# Antibody replacements against a DUF370 protein

The target was a DUF370 domain-containing protein from Chloroflexota.

Target sequence: MDQLWLGYDGLTVRYADVAVILHYHPSLDARIIRAYGRVPTNVRTIVVTGEGVYLPSSWSIDHLRQRLRYWRGARA

Starting Fv, numbered sequentially along each chain: VH: EVQLQQSGAELVRPGALVKLSCKASGFTLTDDTVHWVKQRPEQGLEWIGWIDPHAGFAIYDPRFRGKASITADTSSNTAYLQLSSLTSEDAAVYYCATGSFTYPYSPRYWGQGTTLTVSA VL: DIQMTQSPSSLFASLGGKVTITCKASQDKDIKVAWFQHKPGKGPRLLIHYDSTLAPGIPSRFSGSGSGRDYSFSISNLEPEDIATYYCLQSKPPYTFGGGTKLEIK

Co-folded model of the target and the binder:
């Protein structure tokens, strides 16, 4: 499975497309709205793709970094 | 009026390092992203990468990792492209652009370009 | 990576006429295509984005269309100001441009 679930219904991203993971900050709401249409409840993290899509995640940044590290190590 | 004013032409030697600038006026650099594009006559246009000056990260095309470093100074409203270990392959016109390559949009405002010449 | 094959590489056309430029993507990856005009000594100018949407201030004689792998760009009622090189750009990283089309009039 090449998809990372971001904690909201139907919202996944390909592991290969993840470029940057950021802590959520309200100053980035406009970027999330531009990509996703709204800022959902309980956002903790923003996943930025290489094409510049800013996706919200309810997972902690440490959780997502761990999932990415595990995926990258499994594919080394 | 939104403008991107790029630094002047550079003549550098192989192996050197150069830092090109792109000064924004008519908007605040942190309002959007800044992209860098390379143009060679036979290669056309090549995307190098982009920076989010507000969030403080840059993303690069894999072909430019280790070659290019994109930074921004929000106090001077200026973005930078640093190119290292220069070779003849780096001789090109370099453009900055603002606005997002973020799907589905494309950058609207472009600088005039900076010509980089690499000579022995 | 998605390569964009742009055709033709050069065009000659008459004032008041119409030209069509195409870009073909190497893969169907749900891309969006933008079209740029480029004149020497200036930065590129965005004409069309999201396949067919005119950029602000761009006259309707410019148009774009396409889906999947096949994208077209047209200029109708050609004016002398349209002498330029035109590029397509696809939206999926790594972003890639077509090779360009040099338009000359008379």
């Amino acid at each position: 499975m090449d998809q990372l679930w971001l904690g909201y219904d139907g919202l996944t991203v390909r592991y290969a497309d993840v470029a940057v993971i950021l802590h959520y900050h309200p100053s980035l709401d406009a970027r999330i709205i531009r990509a996703y249409g709204r800022v959902p409840t309980n956002v903790r993290t923003i996943v930025v793709t290489g094409e510049g899509v800013y996706l919200p995640s309810s997972w902690s940044i440490d959780h997502l970094r761990q999932r990415l590290r595990y995926w990258r190590g499994a594919r080394a | 009026e939104v403008q991107l004013q790029q630094s002047g032409a550079e003549l550098v030697r192989p192996g050197a390092l150069v830092k090109l600038s792109c000064k924004a006026s008519g908007f605040t650099l942190t309002d959007d992203t800044v992209h860098w594009v390379k143009q060679r006559p036979e290669q056309g246009l090549e995307w190098i990468g982009w920076i989010d000056p507000h969030a403080g990260f840059a993303i690069y095309d894999p072909r430019f990792r280790g070659k290019a470093s994109i930074t921004a100074d929000t106090s001077s409203n200026t973005a930078y492209l640093q190119l290292s270990s220069l070779t003849s392959e780096d001789a090109a016109v370099y453009y900055c652009a603002t606005g997002s390559f973020t799907y589905p949009y494309s950058p609207r405002y472009w600088g005039q370009g900076t010509t980089l010449t690499v000579s022995a | 990576d998605i390569q964009m094959t742009q055709s033709p590489s050069s065009l000659f056309a008459s004032l008041g006429g119409k030209v069509t430029i195409t870009c073909k993507a190497s893969q169907d990856k749900d891309i969006k295509v933008a079209w740029f005009q480029h004149k020497p000594g200036k930065g590129p100018r965005l004409l069309i984005h999201y396949d067919s949407t005119l950029a602000p201030g761009i006259p309707s004689r410019f148009s774009g269309s396409g889906s999947g792998r096949d994208y077209s760009f047209s200029i109708s009622n050609l004016e002398p100001e349209d002498i330029a090189t035109y590029y397509c750009l696809q939206s999926k990283p790594p972003y890639t441009f077509g090779g360009g089309t040099k338009l000359e009039i008379k």

All structures and effects on binding were inferred from computational predictions, not measured.

## VH CDR1, CDR2 and the target helix

The first mutant combined VH Asp31Gln, VH His54Leu and VL Ser91Phe. VH Asp31 had grazed target Arg31, and VL Ser91 target Glu51. VH His54 had hydrogen-bonded to target Ser27 and rested against Leu28. Together, the replacements produced a large gain in predicted binding, and this mutant became the working design.

VH Leu54 lay against target Ser27, Leu28 and Arg31, the VH Gln31 backbone hydrogen-bonded to target Arg31 and Arg34, and VL Phe91 stayed peripheral. Leucine may have suited the nonpolar surface around target Leu28, though its share was not isolated.

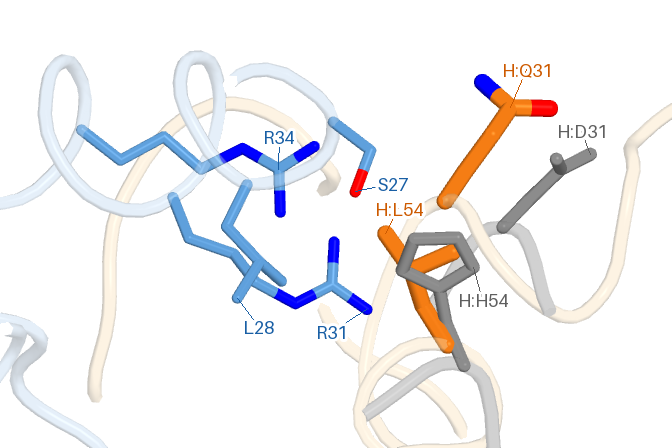
VH His54Leu and Asp31Gln beside target Ser27, Leu28, Arg31 and Arg34, with old side chains gray, new ones orange and target residues blue. Each close-up shows one of several predicted models, with close polar atoms joined by dashes; the description keeps to bonds found in a majority of the models.

Next came VH Asp32Ser, Asp52Pro and Ile59Leu. VH Asp32 had formed a salt bridge with target Arg34, while VH Asp52 had paired with target Arg31 and hydrogen-bonded to Tyr54. VH Ile59 had skimmed target Ala19, Val20, Thr49 and Gly50. In the prediction, this mutant seemed to bind far less strongly than the working design. It could not be placed reliably, perhaps because the two target arginines had lost their acidic partners.

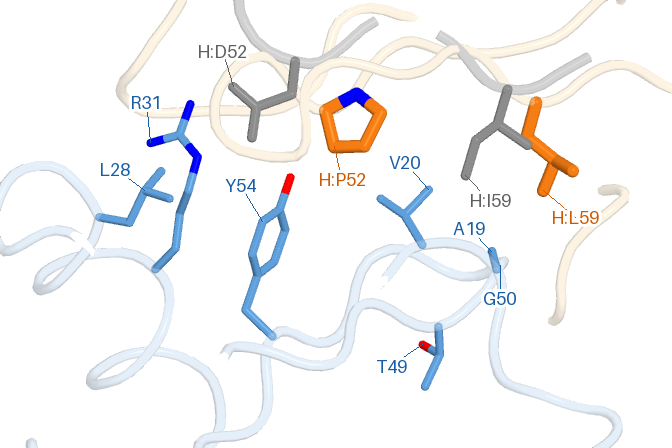
VH Asp52Pro and Ile59Leu, overlaid on the earlier pose, near target Ala19, Val20, Arg31 and Tyr54.

## The CDR3 loops and target Glu51

VL Tyr95Trp replaced a tyrosine that had leaned on target Glu51 and hydrogen-bonded to its backbone. Predicted binding held, and the tyrosine was kept. Tryptophan found no lasting contact and the VH Asp32 salt bridge disappeared, but new contacts, including a hydrogen bond from VH Tyr105 to target Arg34, may have compensated.

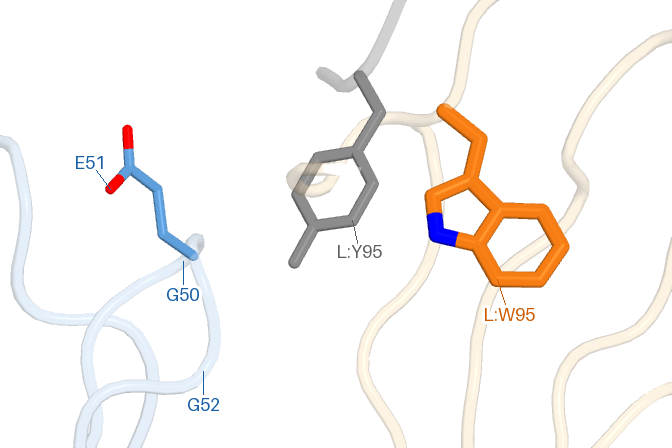
VL Tyr95Trp beside target Gly50, Glu51 and Gly52.

VH Gln31Asp, VH Tyr105Pro and VL Lys92Tyr followed. The glutamine's backbone had bonded to target Arg31 and Arg34, the tyrosine had covered target Glu51 and Val53, and the lysine had paired with target Asp17 near Arg14. Introduced into the working design, they produced a loss in predicted binding. None of the new residues engaged the target steadily, and VH Trp50 lost its hydrogen bond to the target Gly50 backbone. The loss plausibly had several sources.

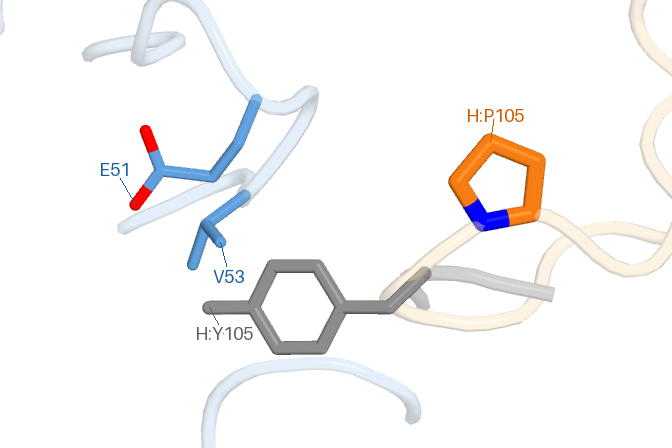
VH Tyr105Pro beside target Glu51 and Val53.

Another mutant carried VH Tyr105Thr, VH Ser106Thr and VL Asp51Thr. Of the old residues, only the tyrosine had steady contacts, with target Glu51 and Val53. As modelled, it seemed to bind more strongly than the working design, and all three replacements were carried forward.

VH Thr105 formed a backbone-to-backbone hydrogen bond with target Glu51, while VL Tyr95 lost its bond there. The other new threonines made no stable contact. A smaller residue at VH 105 may have let the main chains meet, although indirect help from the other replacements remained possible.

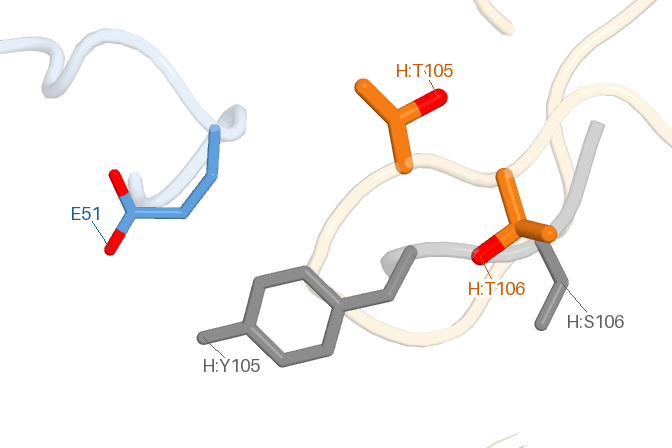
VH Tyr105Thr and Ser106Thr near target Glu51, with the old binder overlaid on the new pose.

VL Lys92Arg changed a residue that now only brushed target Asp17. Computed binding held, and lysine stayed. Arginine formed a salt bridge with target Asp17 but also approached Arg14, so attraction and repulsion may have cancelled.

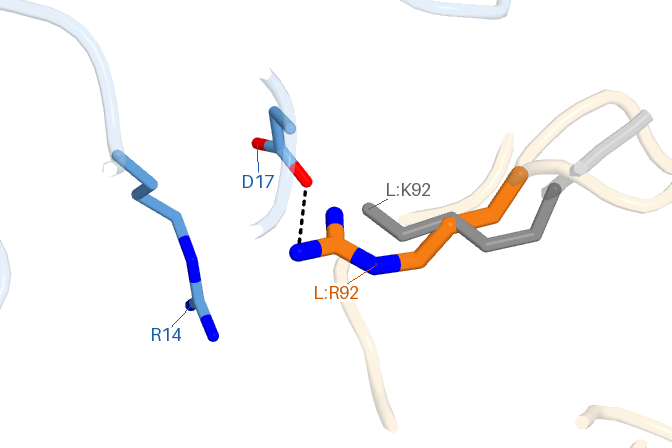
VL Lys92Arg beside target Arg14 and Asp17.

## VH CDR2, VH 101 and the target's nonpolar patch

VH Phe57Gly, VH Phe101Glu and VL Tyr95Trp were tried together. VH Phe57 had nestled against target Val20, Leu22, Val48 and Tyr54. VH Phe101 had met target Arg34 through packing and a backbone hydrogen bond, and VL Tyr95 had touched target Glu51. In the working design, these replacements produced a large loss in predicted binding. No dependable binding arrangement emerged. Since VL Tyr95Trp had been neutral earlier, suspicion fell on the VH changes, especially glycine, which left no side chain to cover the hydrophobic strands.

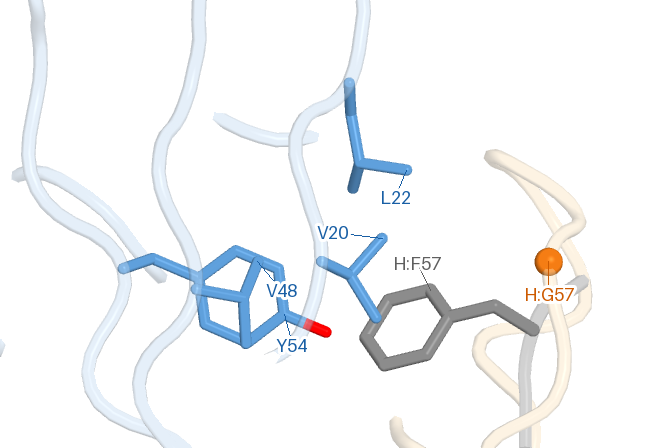
VH Phe57Gly beside target Val20, Leu22, Val48 and Tyr54.

VH Phe57Gln, Ile59Pro and Phe101Leu removed the same two rings, plus an isoleucine that had lain against target Ala19, Val20 and Gly50. This mutant was predicted to bind far less strongly than the working design. Its position on the target was uncertain. Polar glutamine probably matched the nonpolar patch poorly, and proline may have distorted the neighbouring backbone.

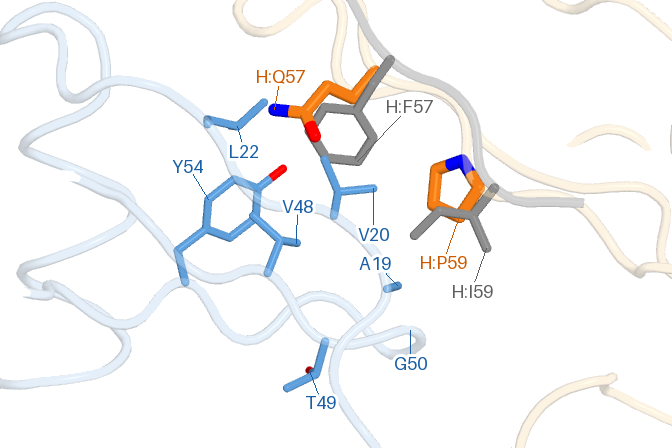
VH Phe57Gln and Ile59Pro, overlaid on the earlier pose, near target Ala19, Val20, Leu22, Val48 and Tyr54.

The next mutant joined VH Ala55Pro, VH Phe101Leu and VL Pro93Gln. The old residues had contacted, respectively, target Leu28, Arg34 and the Gly50–Glu51 loop. Predicted binding worsened sharply. VH Pro55 reached target Leu22 as well as Leu28, but VH Leu101 hardly met target Arg34, and VL Gln93 kept only target Gly50. Thinner CDR3 packing or strain from the new proline could have been responsible.

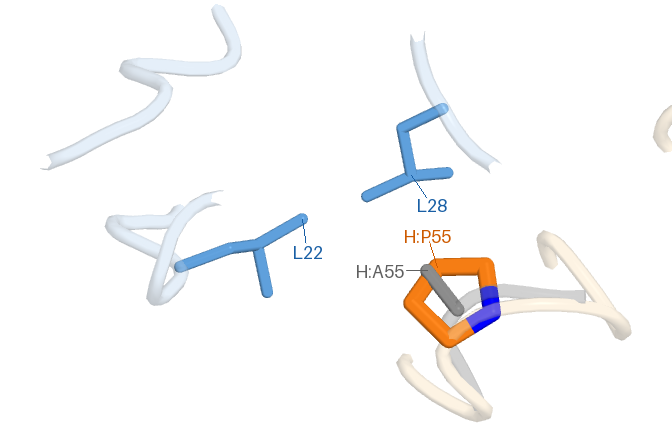
VH Ala55Pro beside target Leu22 and Leu28.

VH Leu54His came with VH Phe101Trp and VL Lys92Tyr. The leucine had spanned target Ser27, Leu28 and Arg31, the phenylalanine had engaged target Arg34, and the lysine had grazed target Asp17. Introduced into the working design, the set produced a loss in computed binding.

VH His54 regained its hydrogen bond to target Ser27, but neither it nor VH Ala55 covered target Leu28. VH Trp101 spread across target Arg31, Arg34 and Tyr54, while VL Tyr92 made only glancing contacts. Like the first mutant, this suggested that nonpolar packing at VH 54 outweighed the hydrogen bond.

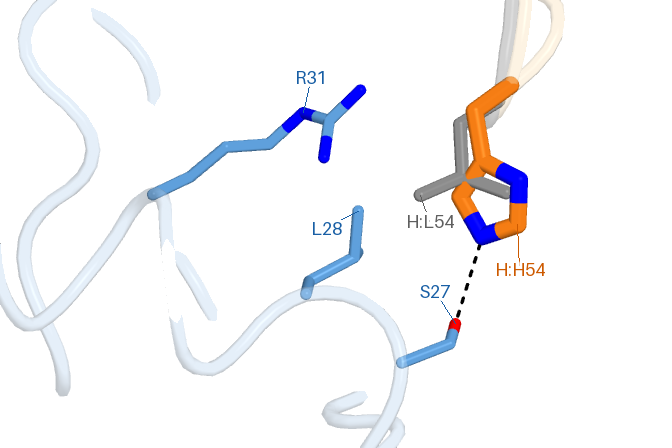
VH Leu54His beside target Ser27, Leu28 and Arg31.

## VH CDR3 between the target's helix and loop

VH Tyr103Arg replaced a ring that had rested on target Arg34, Ala35 and Val53. In the prediction, the mutant seemed to bind more strongly than the working design, and it took over that role. Arginine kept the target Val53 contact and hydrogen-bonded to the Ala35 backbone, while VH Phe101 settled against target Arg31 and Tyr54. A long, flexible donor probably reached a backbone carbonyl that the rigid tyrosine could not.

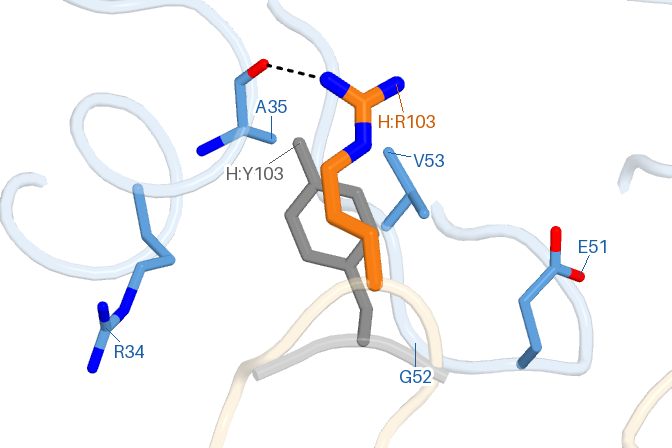
VH Tyr103Arg beside target Arg34, Ala35 and Val53.

VH Thr105Ile altered the residue whose backbone had bonded to that of target Glu51. Predicted binding worsened. That bond survived and isoleucine added contact with target Gly52, but VH Trp50 lost its bond to target Gly50, and VH Ile59 and Pro104 lost packing on target Ala19 and Glu51, respectively. The extra nonpolar bulk may have displaced its neighbours.

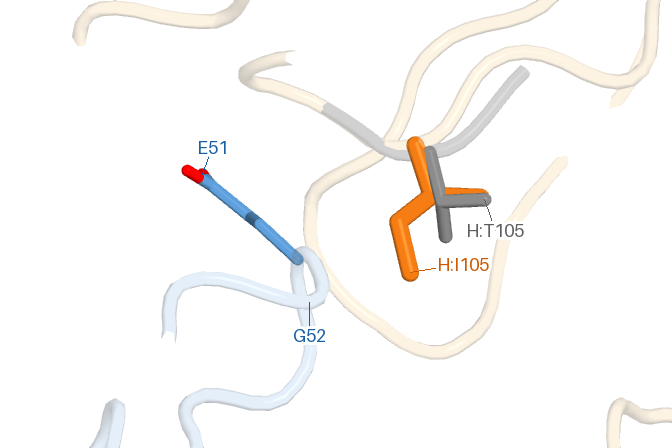
VH Thr105Ile beside target Glu51 and Gly52.

VH Arg103Asn shortened the side chain that had reached target Ala35 and Val53. Introduced into the working design, it produced a large loss in predicted binding. Asparagine still touched target Val53 but made no bond to Ala35, supporting the inference that this position needed reach as well as polarity.

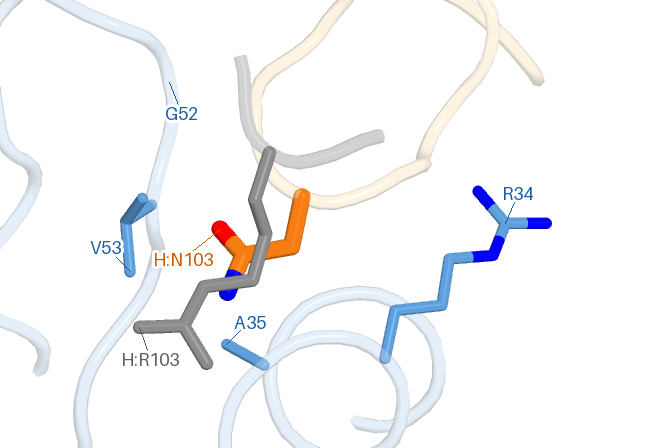
VH Arg103Asn beside target Arg34, Ala35 and Val53.

## Around target Arg31 and the Gly50 loop

VH Asp52Pro, VH Arg103Thr and VL Tyr95Thr were then combined. The aspartate had bonded to target Arg31 and Tyr54, the arginine to target Ala35, and the tyrosine had leaned on target Glu51. As modelled, this mutant seemed to bind far less strongly than the working design. No trustworthy complex was obtained, plausibly because polar anchors were removed from two VH loops at once.

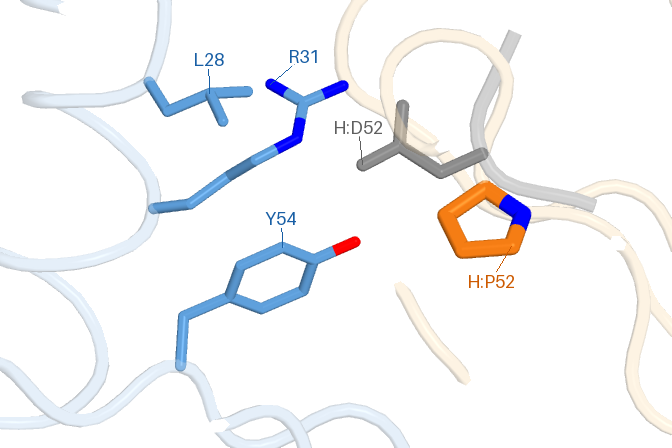
VH Asp52Pro, overlaid on the earlier pose, near target Leu28, Arg31 and Tyr54.

VH Thr30Asp, Thr102Tyr and Thr105Arg replaced three threonines. The backbones of VH Thr30 and Thr105 had bonded to target Arg31 and Glu51, respectively, and VH Thr102 had skimmed target Glu51 and Gly52. Computed binding worsened greatly.

Those backbone bonds persisted, but VH Tyr102 found no steady partner. VH Arg105 reached target Gly52 and Tyr54 and came close to Arg31, while VH Phe101 left target Arg31 and Tyr54 for Arg34. Charge repulsion and crowding were plausible causes.

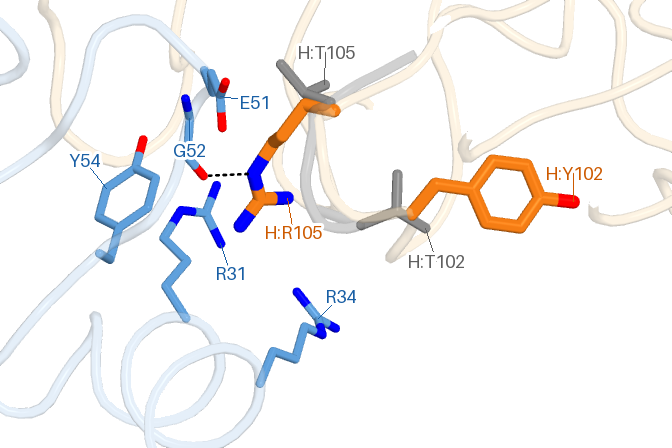
VH Thr105Arg and Thr102Tyr near target Arg31, Glu51, Gly52 and Tyr54.

VH Asp52His, VH Ala55Leu and VL Phe91Leu followed. The aspartate had engaged target Arg31 and Tyr54, the alanine had touched target Leu28, and the phenylalanine had brushed target Glu51. In the working design, they produced a large loss in predicted binding. The mutant could not be positioned with confidence. The same was true of every mutant lacking VH Asp52, which pointed to its salt bridge, although it was never replaced alone.

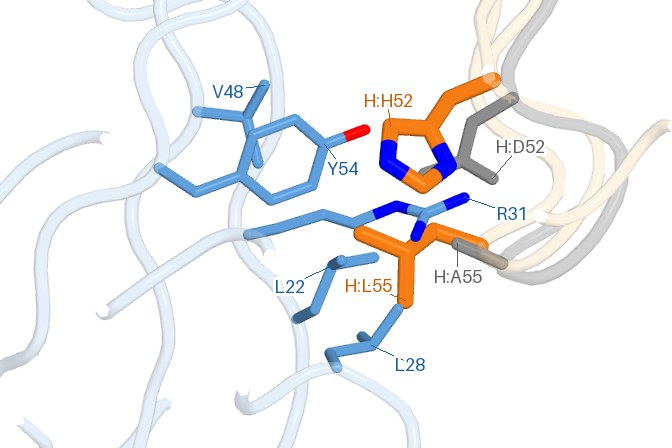
VH Ala55Leu and Asp52His, overlaid on the earlier pose, near target Leu22, Leu28, Arg31 and Tyr54.

VL Pro93Met replaced a proline seated against target Gly50 and Glu51. The mutant was predicted to bind about as strongly as the working design, so proline stayed. Methionine retained only target Gly50, suggesting that this position's Glu51 contact was dispensable.

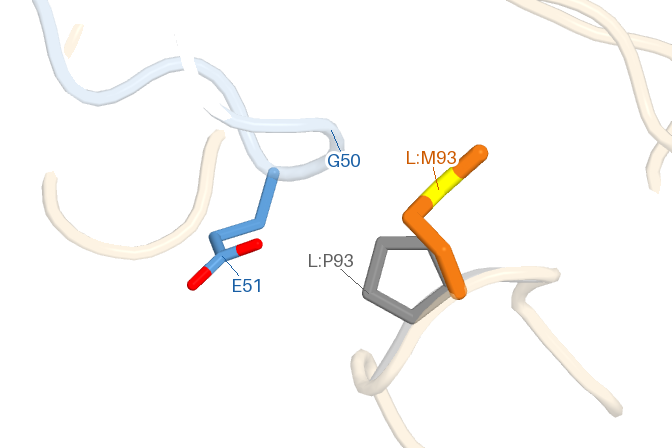
VL Pro93Met beside target Gly50 and Glu51.

## The whole interface

The best design carried VH Asp31Gln, His54Leu, Tyr103Arg, Tyr105Thr and Ser106Thr, with VL Asp51Thr and Ser91Phe. Its interface was modelled confidently, and its predicted binding far exceeded that of the starting Fv.

Final sequence: VH: EVQLQQSGAELVRPGALVKLSCKASGFTLTQDTVHWVKQRPEQGLEWIGWIDPLAGFAIYDPRFRGKASITADTSSNTAYLQLSSLTSEDAAVYYCATGSFTRPTTPRYWGQGTTLTVSA VL: DIQMTQSPSSLFASLGGKVTITCKASQDKDIKVAWFQHKPGKGPRLLIHYTSTLAPGIPSRFSGSGSGRDYSFSISNLEPEDIATYYCLQFKPPYTFGGGTKLEIK

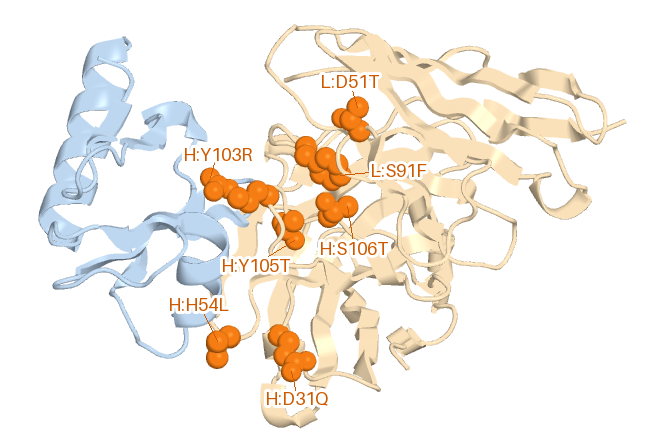
The final complex, with the target pale blue, the binder pale orange and side chains that differ from the start as orange spheres.

The predictions favored an interface carried mainly by VH. Nonpolar side chains suited CDR2, with VH Phe57 and Ile59 covering the strands around target Val20, and VH Leu54 and Ala55 covering target Leu28. They also favored an acid at VH 52 facing target Arg31 and Tyr54, alongside the VH Phe101 ring. These preferences came from combined replacements, so individual contributions remained uncertain.

Bonds to the target backbone were the other theme: VH Trp50 to Gly50, a long donor at VH 103 to Ala35, and a small residue at VH 105 to Glu51. Single replacements supported arginine and threonine at those last two positions, whereas VL 92, 93 and 95 each tolerated a change without benefit. The predictions argued against removing the VH 52 acid or the VH 57 ring, shortening VH 103, adding bulk or positive charge at VH 105 and, less directly, introducing prolines into the contacting VH loops.